The target is a bacterial peptidyl-prolyl cis-trans isomerase, one of the enzymes that speed rotation about the peptide bond preceding a proline. The binder is a 63-residue miniprotein. No binding was measured here: every structure and every outcome below was computed by a structure prediction model.

Target sequence: MPIRVEMKTSRGAILIDLDDQKAPVSTANFLSYVDAGHYDGTIFHRVIETFMIQGGGFTNEMSQKKASKPIVNEWTNGLKNTRGTLAMARLGGDPDSATCQFFINVVDNGFLDRPQPDGAAYAVFGKVVEGMDVVDAIRAVPTGNKSGHQNVPLDPVEIKSVRRVEG

Starting binder sequence: VTRKELEKMKFLVEYIDAKGNLKAKKLSYDLVVVLVWQEIEILSIKDEKGRSYPKKSFKGFDQ

Predicted complex (target, then binder):
């Protein structure tokens, strides 16, 4: 049975299943941030309506939260970047640079499954199982430039908490 | 130049990656969009005819 978390946002709750069998490193990493309360008070700081929503690294003040060591990129795990899946964000040119930031695909993004110019793709590690209507509300918020970042929601979309679901 | 036309083209892109390495690669539209999304320091984007394009031509997928 996959590990399930509930992400409570200012726009509603999202239930996510994590694939600890196909993405064990990414799942354990994400859960370490969940269990530490790292995501509480972070935002979806990068929203592109036709592509993905990204969060988990910045506060509403656009301060980057401290993260732990980066993890290996599990891009060969067979999970695809389809609508509703979660994948690890990372730096271009550094495939093994993912830490706390993740994104949710709001459409099928098959081009992210191919090696990028740095030789690796994006590693999927989970999927939304309930609350895609919340994700769709988030993807549609007005965005602009803030503090040198592009595509930032004008009204912040806060991640209030991420917690394991017991059961 | 329309987004559909851009999607059929290849671009010579010069950029500095997150490790500080200077790269020059011939990339499809979608891969240039990824570089822009990755916030890579792009130095130039040129088509096969040598025309230069701004990063804003590659900020997202069509709508």
């Amino acid at each position: 049975m996959p590990i399930r978390v509930e992400m409570k946002t200012s726009r509603g709750a999202i239930l996510i299943d994590l694939d600890d069998q196909k993405a064990p490193v990414s799942t354990a990493n994400f859960l370490s941030y969940v269990d530490a309360g790292h995501y509480d008070g972070t935002i979806f700081h990068r929203v592109i309506e036709t592509f993905m929503i990204q969060g988990g690294g910045f506060t509403n003040e656009m301060s980057q939260k401290k993260a732990s060591k980066p993890i290996v990129n599990e891009w060969t795990n067979g999970l695809k970047n389809t609508r509703g899946t979660l994948a690890m964000a990372r730096l271009g040119g550094d495939p093994d640079s993912a830490t706390c930031q993740f994104f949710i695909n709001v459409v099928d993004n098959g081009f992210l499954d191919r090696p990028q110019p740095d030789g690796a793709a994006y590693a999927v590690f989970g999927k939304v199982v309930e609350g895609m209507d919340v994700v769709d509300a988030i993807r549609a918020v007005p965005t602009g430039n803030k503090s040198g970042h592009q595509n930032v929601p004008l009204d912040p979309v806060e991640i209030k908490s991420v917690r394991r679901v017991e059961g | 130049v329309t987004r559909k036309e851009l999607e059929k083209m290849k671009f010579l892109v010069e950029y500095i990656d997150a490790k500080g390495n200077l790269k020059a690669k011939k990339l499809s539209y979608d891969l240039v969009v990824v570089l822009v999304w990755q916030e890579i320091e792009i130095l130039s984007i040129k088509d096969e005819k040598g025309r230069s394009y701004p990063k804003k031509s590659f900020k997202g997928f069509d709508q």

The site on the target was largely greasy and aromatic, with F51, M52, F103, F111, L112 and Y122 close together and I48 nearby. R46 supplied a positive charge at its edge. Around this lay a glycine-rich loop (L91 to D94), a proline-containing loop (P115 to D118) and T50, whose backbone was open to hydrogen bonding. The starting binder met these surfaces with strands 1 and 2, helix 2, the loop after that helix, and its C-terminal tail. Each step below was compared with the parent, the best design up to that point.

**Step 1: D17A, K19M, V36E, E39R**

Four binder residues changed together. In the parent, D17 on strand 1 lay against the target's G93, and K19 in the next loop lay against D94. V36 on helix 2 made only slight contact with R46, while E39, just past the helix, packed on R46 and formed a salt bridge with it. Predicted affinity was much lower, and the parent was kept. The model gave no trustworthy placement for the variant, so no new contacts could be read. E39R set a positive charge near the target's own arginine, and repulsion may have contributed, though the four changes cannot be separated.

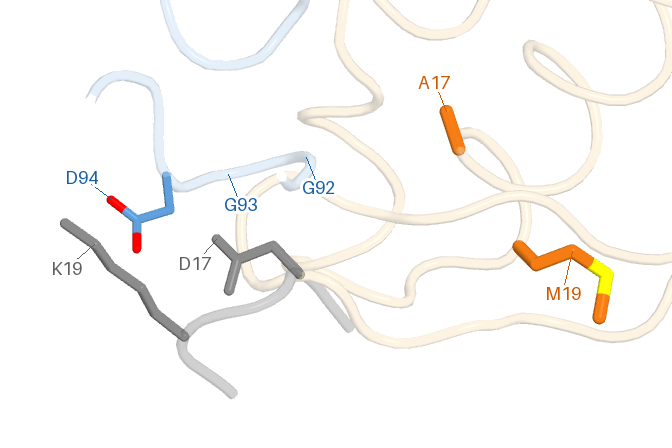
Close-up of D17A and K19M near the target's G92, G93 and D94, with the variant laid onto the earlier design's pose; old side chains are gray, new ones orange and target residues blue. Each close-up shows one of several predicted models, with close polar atoms joined by dashes; a bond that most other predictions lack is treated as absent in the text.

**Step 2: F61I**

F61 sat in the binder's C-terminal tail. Its ring packed on the target's F51 and F111, and its backbone hydrogen-bonded to T50. With isoleucine there, the design was inferior to the parent by the score, and F61 stayed. I61 touched T50 only; the backbone hydrogen bond and both phenylalanine contacts were gone. Isoleucine is smaller and not aromatic, which probably made it a poorer partner for the two target rings.

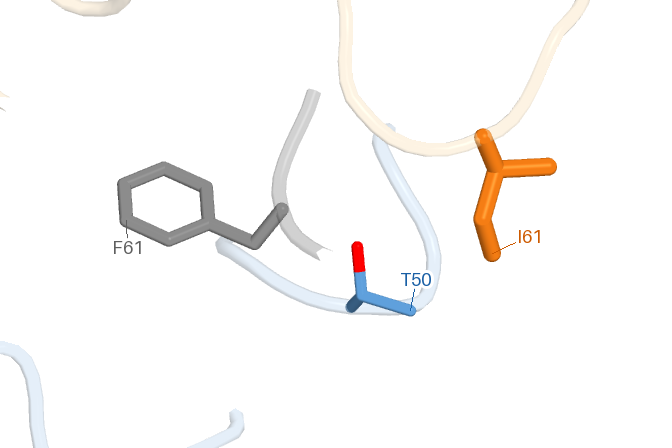
Close-up of F61I beside the target's T50, with the old binder laid onto the new pose.

**Step 3: K59L**

K59, on helix 3, made only slight contact with the target's Q150. Changing it to leucine lowered the predicted affinity, and the parent stood. L59 did find a greasy partner in I48, and the binder's W37 gained a hydrogen bond to Q54. Elsewhere, however, K19 no longer touched D94 and F61 no longer touched F111. The likely reading is that these losses outweighed the gains.

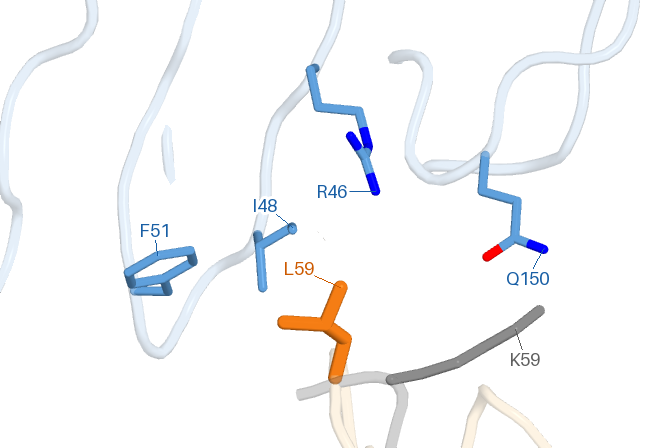
Close-up of K59L with the target's R46, I48, F51 and Q150.

**Step 4: L27Y**

L27, on strand 2, packed on the target's P117. Tyrosine in its place was far inferior by the score, so leucine was retained. The model could not settle on a pose, leaving the new contacts unknown. Tyrosine is bulkier than leucine and carries a polar hydroxyl, and either feature may have suited this spot badly.

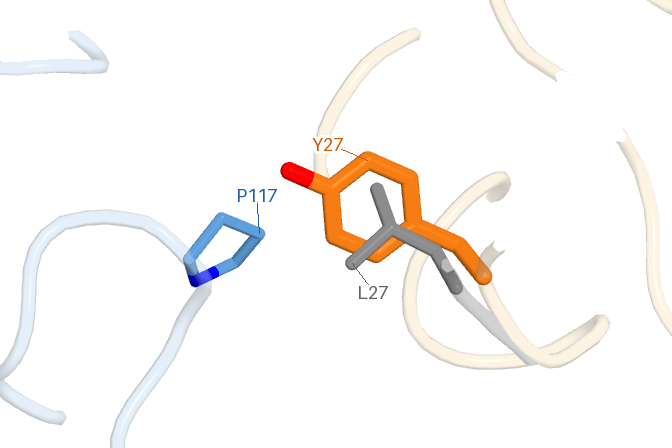
Close-up of L27Y at the target's P117.

**Step 5: A18G, K25P, V34L, E39Q**

A18, in the loop after strand 1, packed on the target's L91 and shared a backbone-to-backbone hydrogen bond with G92. K25, on strand 2, packed on P117 and hydrogen-bonded to its backbone. V34, on helix 2, lay against F111 and Q116, and E39 held its salt bridge with R46. With all four replaced, predicted affinity fell steeply, and the parent was unchanged. Again there was no reliable pose to inspect. Proline's side chain has no polar group to replace lysine's hydrogen bond, which may be part of the explanation, but no single change can be blamed.

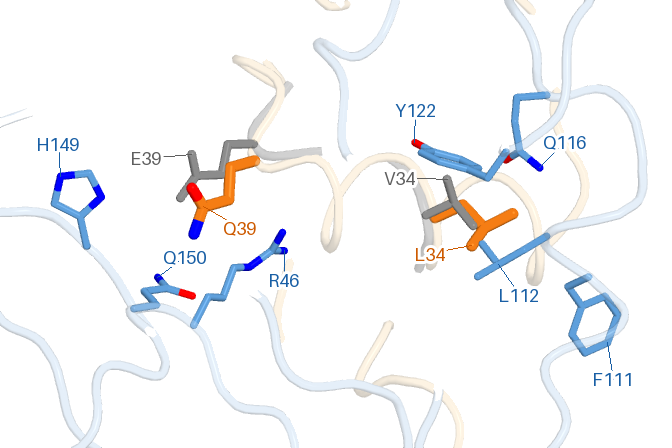
Close-up of V34L and E39Q with the target's R46, F111, L112, Q116, Y122, H149 and Q150.

**Step 6: A18G, L27M, I40N, D62E**

A18 and L27 held the contacts already described. I40, in the loop after helix 2, packed on the target's G92, and D62, in the tail, only grazed T50. The combination was much inferior by the score and was not adopted. This time the pose was readable. G18 kept its backbone hydrogen bond to G92 but lost L91, as expected of a residue with no side chain. M27 still packed on P117, N40 added a hydrogen bond to the backbone of G92, and E62 was no closer to T50 than before. The binder's L35 lost P117. These modest shifts do not fully account for so large a drop.

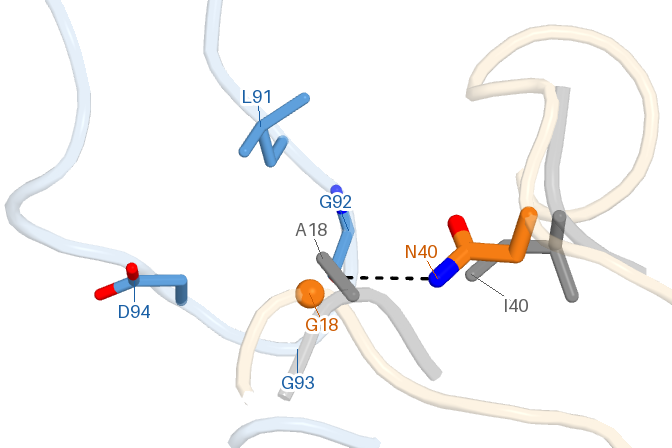
Close-up of A18G and I40N along the target's L91, G92, G93 and D94.

**Step 7: W37Y**

W37, on helix 2, had the broadest contacts of any binder residue. It packed on the target's R46, F51, M52, F103 and Y122, and its backbone hydrogen-bonded to R46. Swapping in tyrosine cut the predicted affinity heavily, and tryptophan remained. No dependable pose emerged. Tyrosine is aromatic too, but smaller, so it probably filled this part of the site less well.

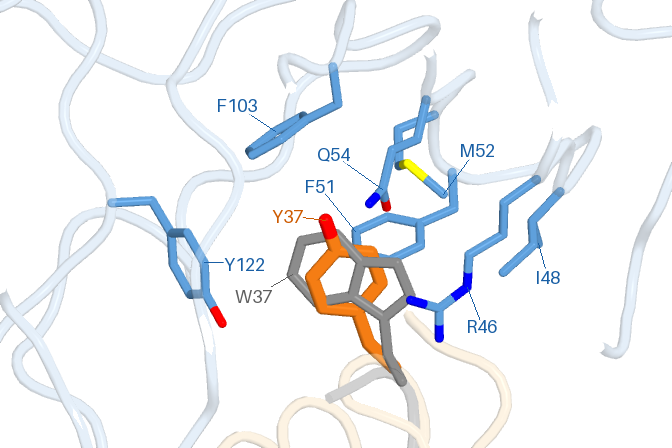
Close-up of W37Y among the target's R46, I48, F51, M52, Q54, F103 and Y122.

**Step 8: D62L**

D62 was charged and made little more than marginal contact with the target's T50. Replacing it with leucine raised the predicted affinity, and this design became the new parent. L62 now packed on F51. A greasy side chain is a more natural neighbor for a phenylalanine than a charged one, which probably explains the gain.

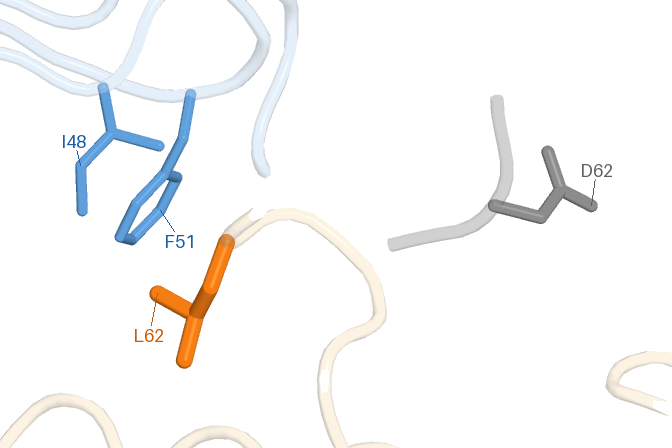
Close-up of D62L by the target's I48 and F51, with the old binder laid onto the new pose.

**Step 9: Y15F, K19I, L35M, I40V**

From the L62 parent, Y15 on strand 1 scarcely met the target's P117, K19 packed on D94, L35 on helix 2 packed on P117, and I40 packed on G92. Predicted affinity was far lower with all four changed, and none was carried forward. The model offered no firm pose. K19I removed a positive charge facing the acidic D94, a plausible cost, though its share is unknown.

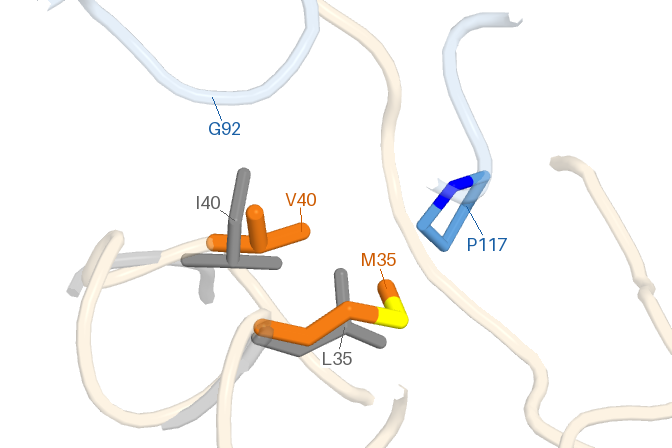
Close-up of L35M and I40V near the target's G92 and P117.

**Step 10: L31E, V34L, W37F, F61L**

L31, on helix 2, packed on the target's Q116 and P117. V34 touched F111 and Q116, W37 filled its wide aromatic site, and F61 packed on F51 and F111 while its backbone bonded to T50. The set was far inferior by the score, and the parent held. Its contacts could not be resolved. Phenylalanine is smaller than tryptophan, so W37F may have left space unfilled, but three other changes came with it.

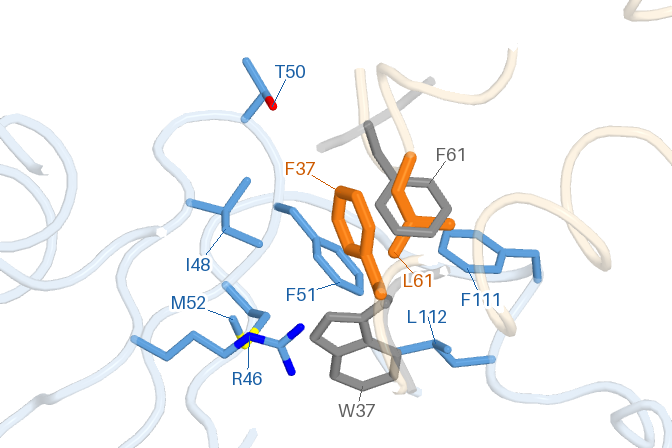
Close-up of W37F and F61L with the target's R46, I48, T50, F51, M52, F111 and L112, the variant laid onto the earlier design's pose.

**Step 11: D17G, V34M, E39D, F61T**

D17 lay on the target's G93, V34 on F111 and Q116, E39 was paired with R46, and F61 held T50, F51 and F111. Together the changes brought a large fall in predicted affinity, and the parent was kept. G17 had no lasting contact. M34 reached further, adding L112 and Y122, and T61 kept all of F61's partners. D39 preserved the salt bridge but no longer packed on R46, perhaps because aspartate is shorter. Nearby, A18 exchanged L91 and its hydrogen bond to G92 for contact with G93, K19 lost D94, and K25 gained a hydrogen bond to the backbone of P117. Which change cost most is unclear.

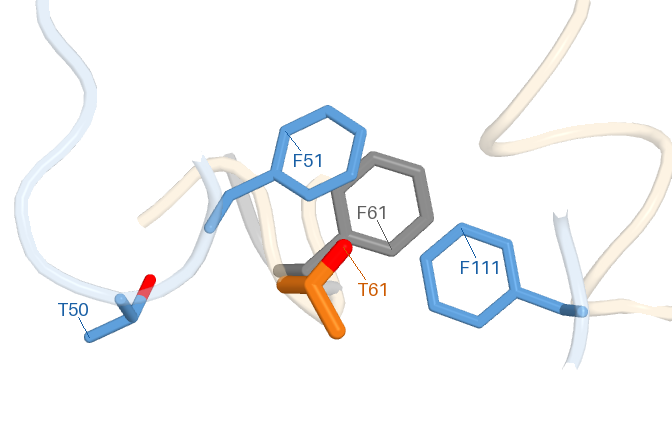
Close-up of F61T with the target's T50, F51 and F111.

**Step 12: W37Y**

The same change as in step 7 was now made in the L62 parent, where W37 still touched R46, F51, M52, F103 and Y122. It was again far inferior by the score, and W37 stayed. Once more the pose was too uncertain to interpret. The loss of aromatic bulk remains the simplest explanation, and L62 evidently did not make up for it.

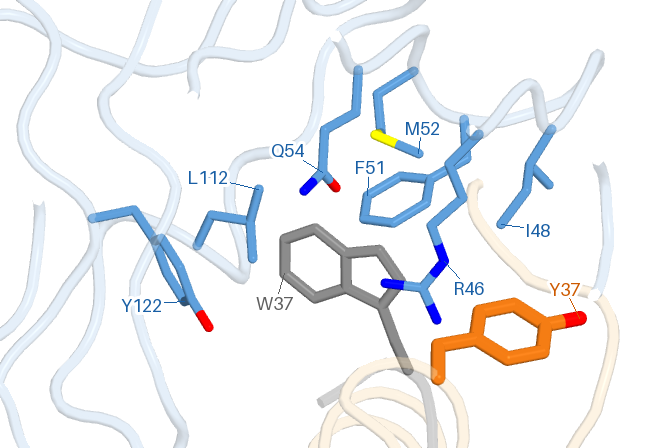
Close-up of W37Y with the target's R46, I48, F51, M52, Q54, L112 and Y122, the variant laid onto the earlier design's pose.

**Step 13: F61N**

F61 still packed on the target's F51 and F111, with its backbone bonded to T50. Asparagine gave a lower predicted affinity, leaving the parent in place. N61 kept the T50 hydrogen bond and the contact with F51 but lost F111. A small polar side chain is probably a weak substitute for a ring between aromatic neighbors.

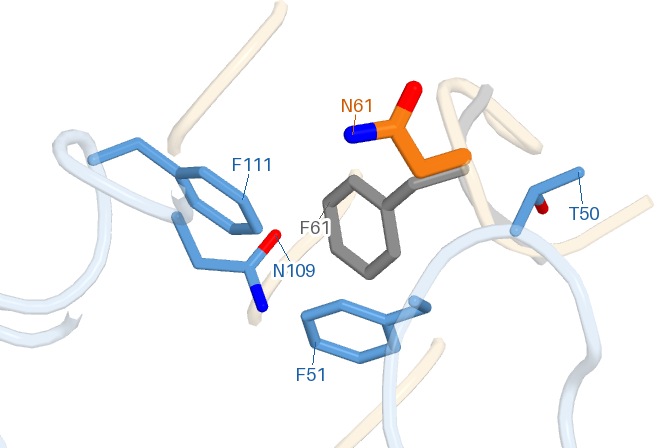
Close-up of F61N with the target's T50, F51, N109 and F111.

**Step 14: D30Y, L31Q, V32I, F61Y**

In this parent, neither D30 nor V32, both on helix 2, held a steady contact with the target. L31 packed on Q116 and P117, and F61 kept its usual partners. The four changes together were superior by the score, and the result became the new parent. Y30 now packed on F111. Q31 kept P117 but not Q116, and I32 still touched nothing steadily. Y61 retained the T50 backbone bond and F111 but gave up F51. K25 exchanged its packing on P117 for a hydrogen bond to that residue's backbone. The added aromatic contact from Y30 may have helped, but the gain belongs to the group.

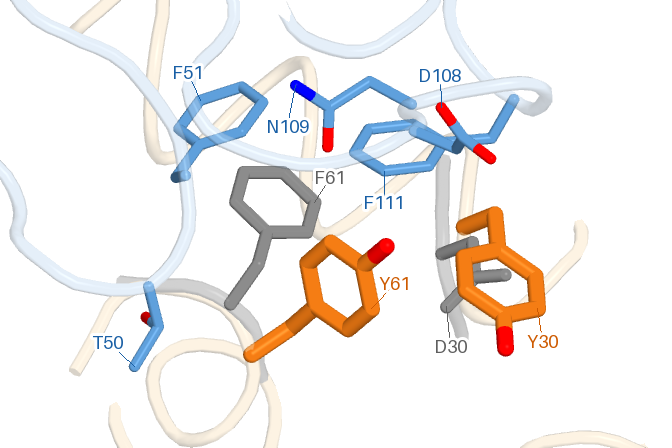
Close-up of D30Y and F61Y around the target's T50, F51, D108, N109 and F111.

**Step 15: A18S, Q31S, V36A, E39A**

A18 packed on the target's L91 and bonded to G92 through its backbone, Q31 touched P117, V36 only brushed R46, and E39 held R46 by packing and charge. Predicted affinity fell when all four were altered, and the parent was retained. S18 kept the backbone bond and added a side-chain hydrogen bond to the backbone of G92, but lost L91. S31 and A36 had the same contacts as before. A39 had no steady contact, and losing the negative charge opposite R46 is a likely contributor.

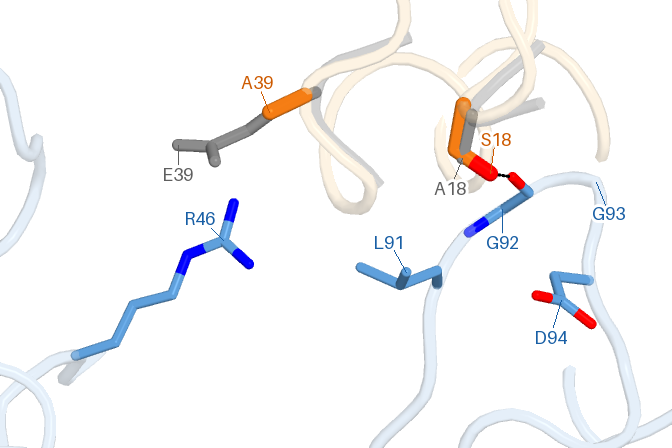
Close-up of A18S and E39A near the target's R46, L91, G92, G93 and D94.

**Step 16: Y30D, I32V, Y61F, L62D**

All four positions returned to their starting residues, leaving Q31 as the only difference from the first design. In the parent, Y30 packed on the target's F111, I32 had no steady contact, Y61 held F111 and the T50 backbone bond, and L62 packed on F51. The reversion was inferior by the score and was set aside. D30 still touched F111 and gained a salt bridge with R114, while V32 remained without a partner. F61 packed on I48 and F51 and kept its bond to T50. D62 slipped back to a marginal touch on T50, and Q63 lost its backbone bond there. Losing L62's greasy contact probably mattered, in keeping with step 8.

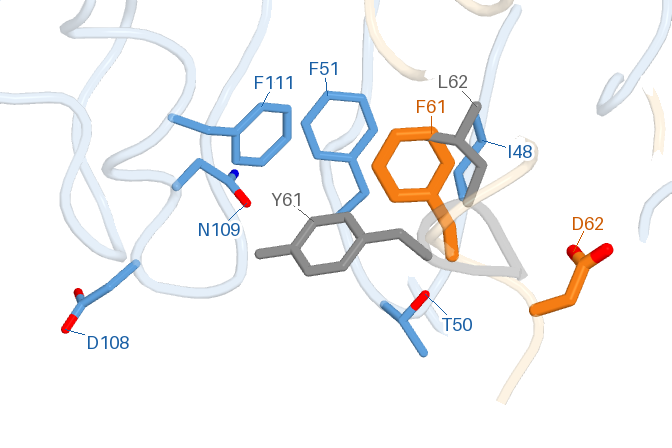
Close-up of Y61F and L62D with the target's I48, T50, F51, D108, N109 and F111.

**The resulting design**

The best design overall was the one from step 14. It carried D30Y, L31Q, V32I, F61Y and D62L, and its predicted affinity was far higher than that of the start.

Final binder sequence: VTRKELEKMKFLVEYIDAKGNLKAKKLSYYQIVVLVWQEIEILSIKDEKGRSYPKKSFKGYLQ

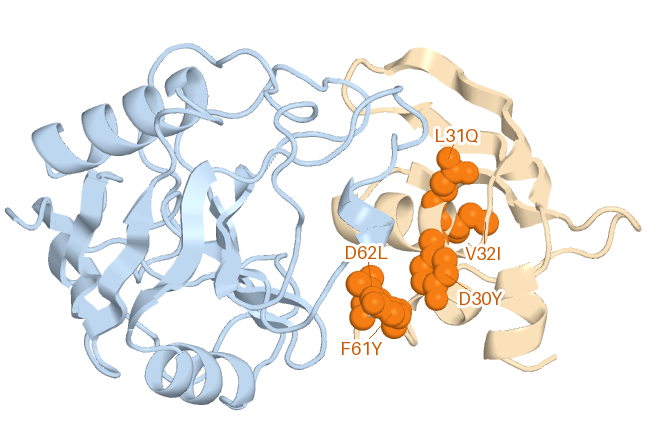
The whole final complex, with the target in pale blue, the binder in pale orange, and side chains that differ from the start as orange spheres.

**What this target wants from a binder**

The predictions favor a large aromatic anchor on helix 2. W37 covered R46, F51, M52, F103, L112 and Y122 in the final design, and tyrosine alone was strongly disfavored in two different parents. Position 61 also favored an aromatic ring near F51 and F111: isoleucine and asparagine were each worse alone. Tyrosine appeared in the best design, but its edge over phenylalanine was never isolated. At position 62, leucine against F51 was favored over aspartate, the clearest single gain. Y30 added contact with F111, though only as part of a group.

Around this core, L27 suited P117 better than tyrosine did. E39 faced R46, and every design that replaced it scored worse, always alongside other changes; a negative side chain with glutamate's reach therefore looks prudent, not proven. The same caution applies to A18 beside L91 and G92, K19 near D94, K25 at P117, and V34 against F111 and Q116.

The predictions advise against shrinking the tryptophan, putting small or polar side chains at position 61, or placing a positive charge opposite R46, the last resting on one combined step. They also warn against judging a change by one new contact: K59L gained I48 and still scored worse.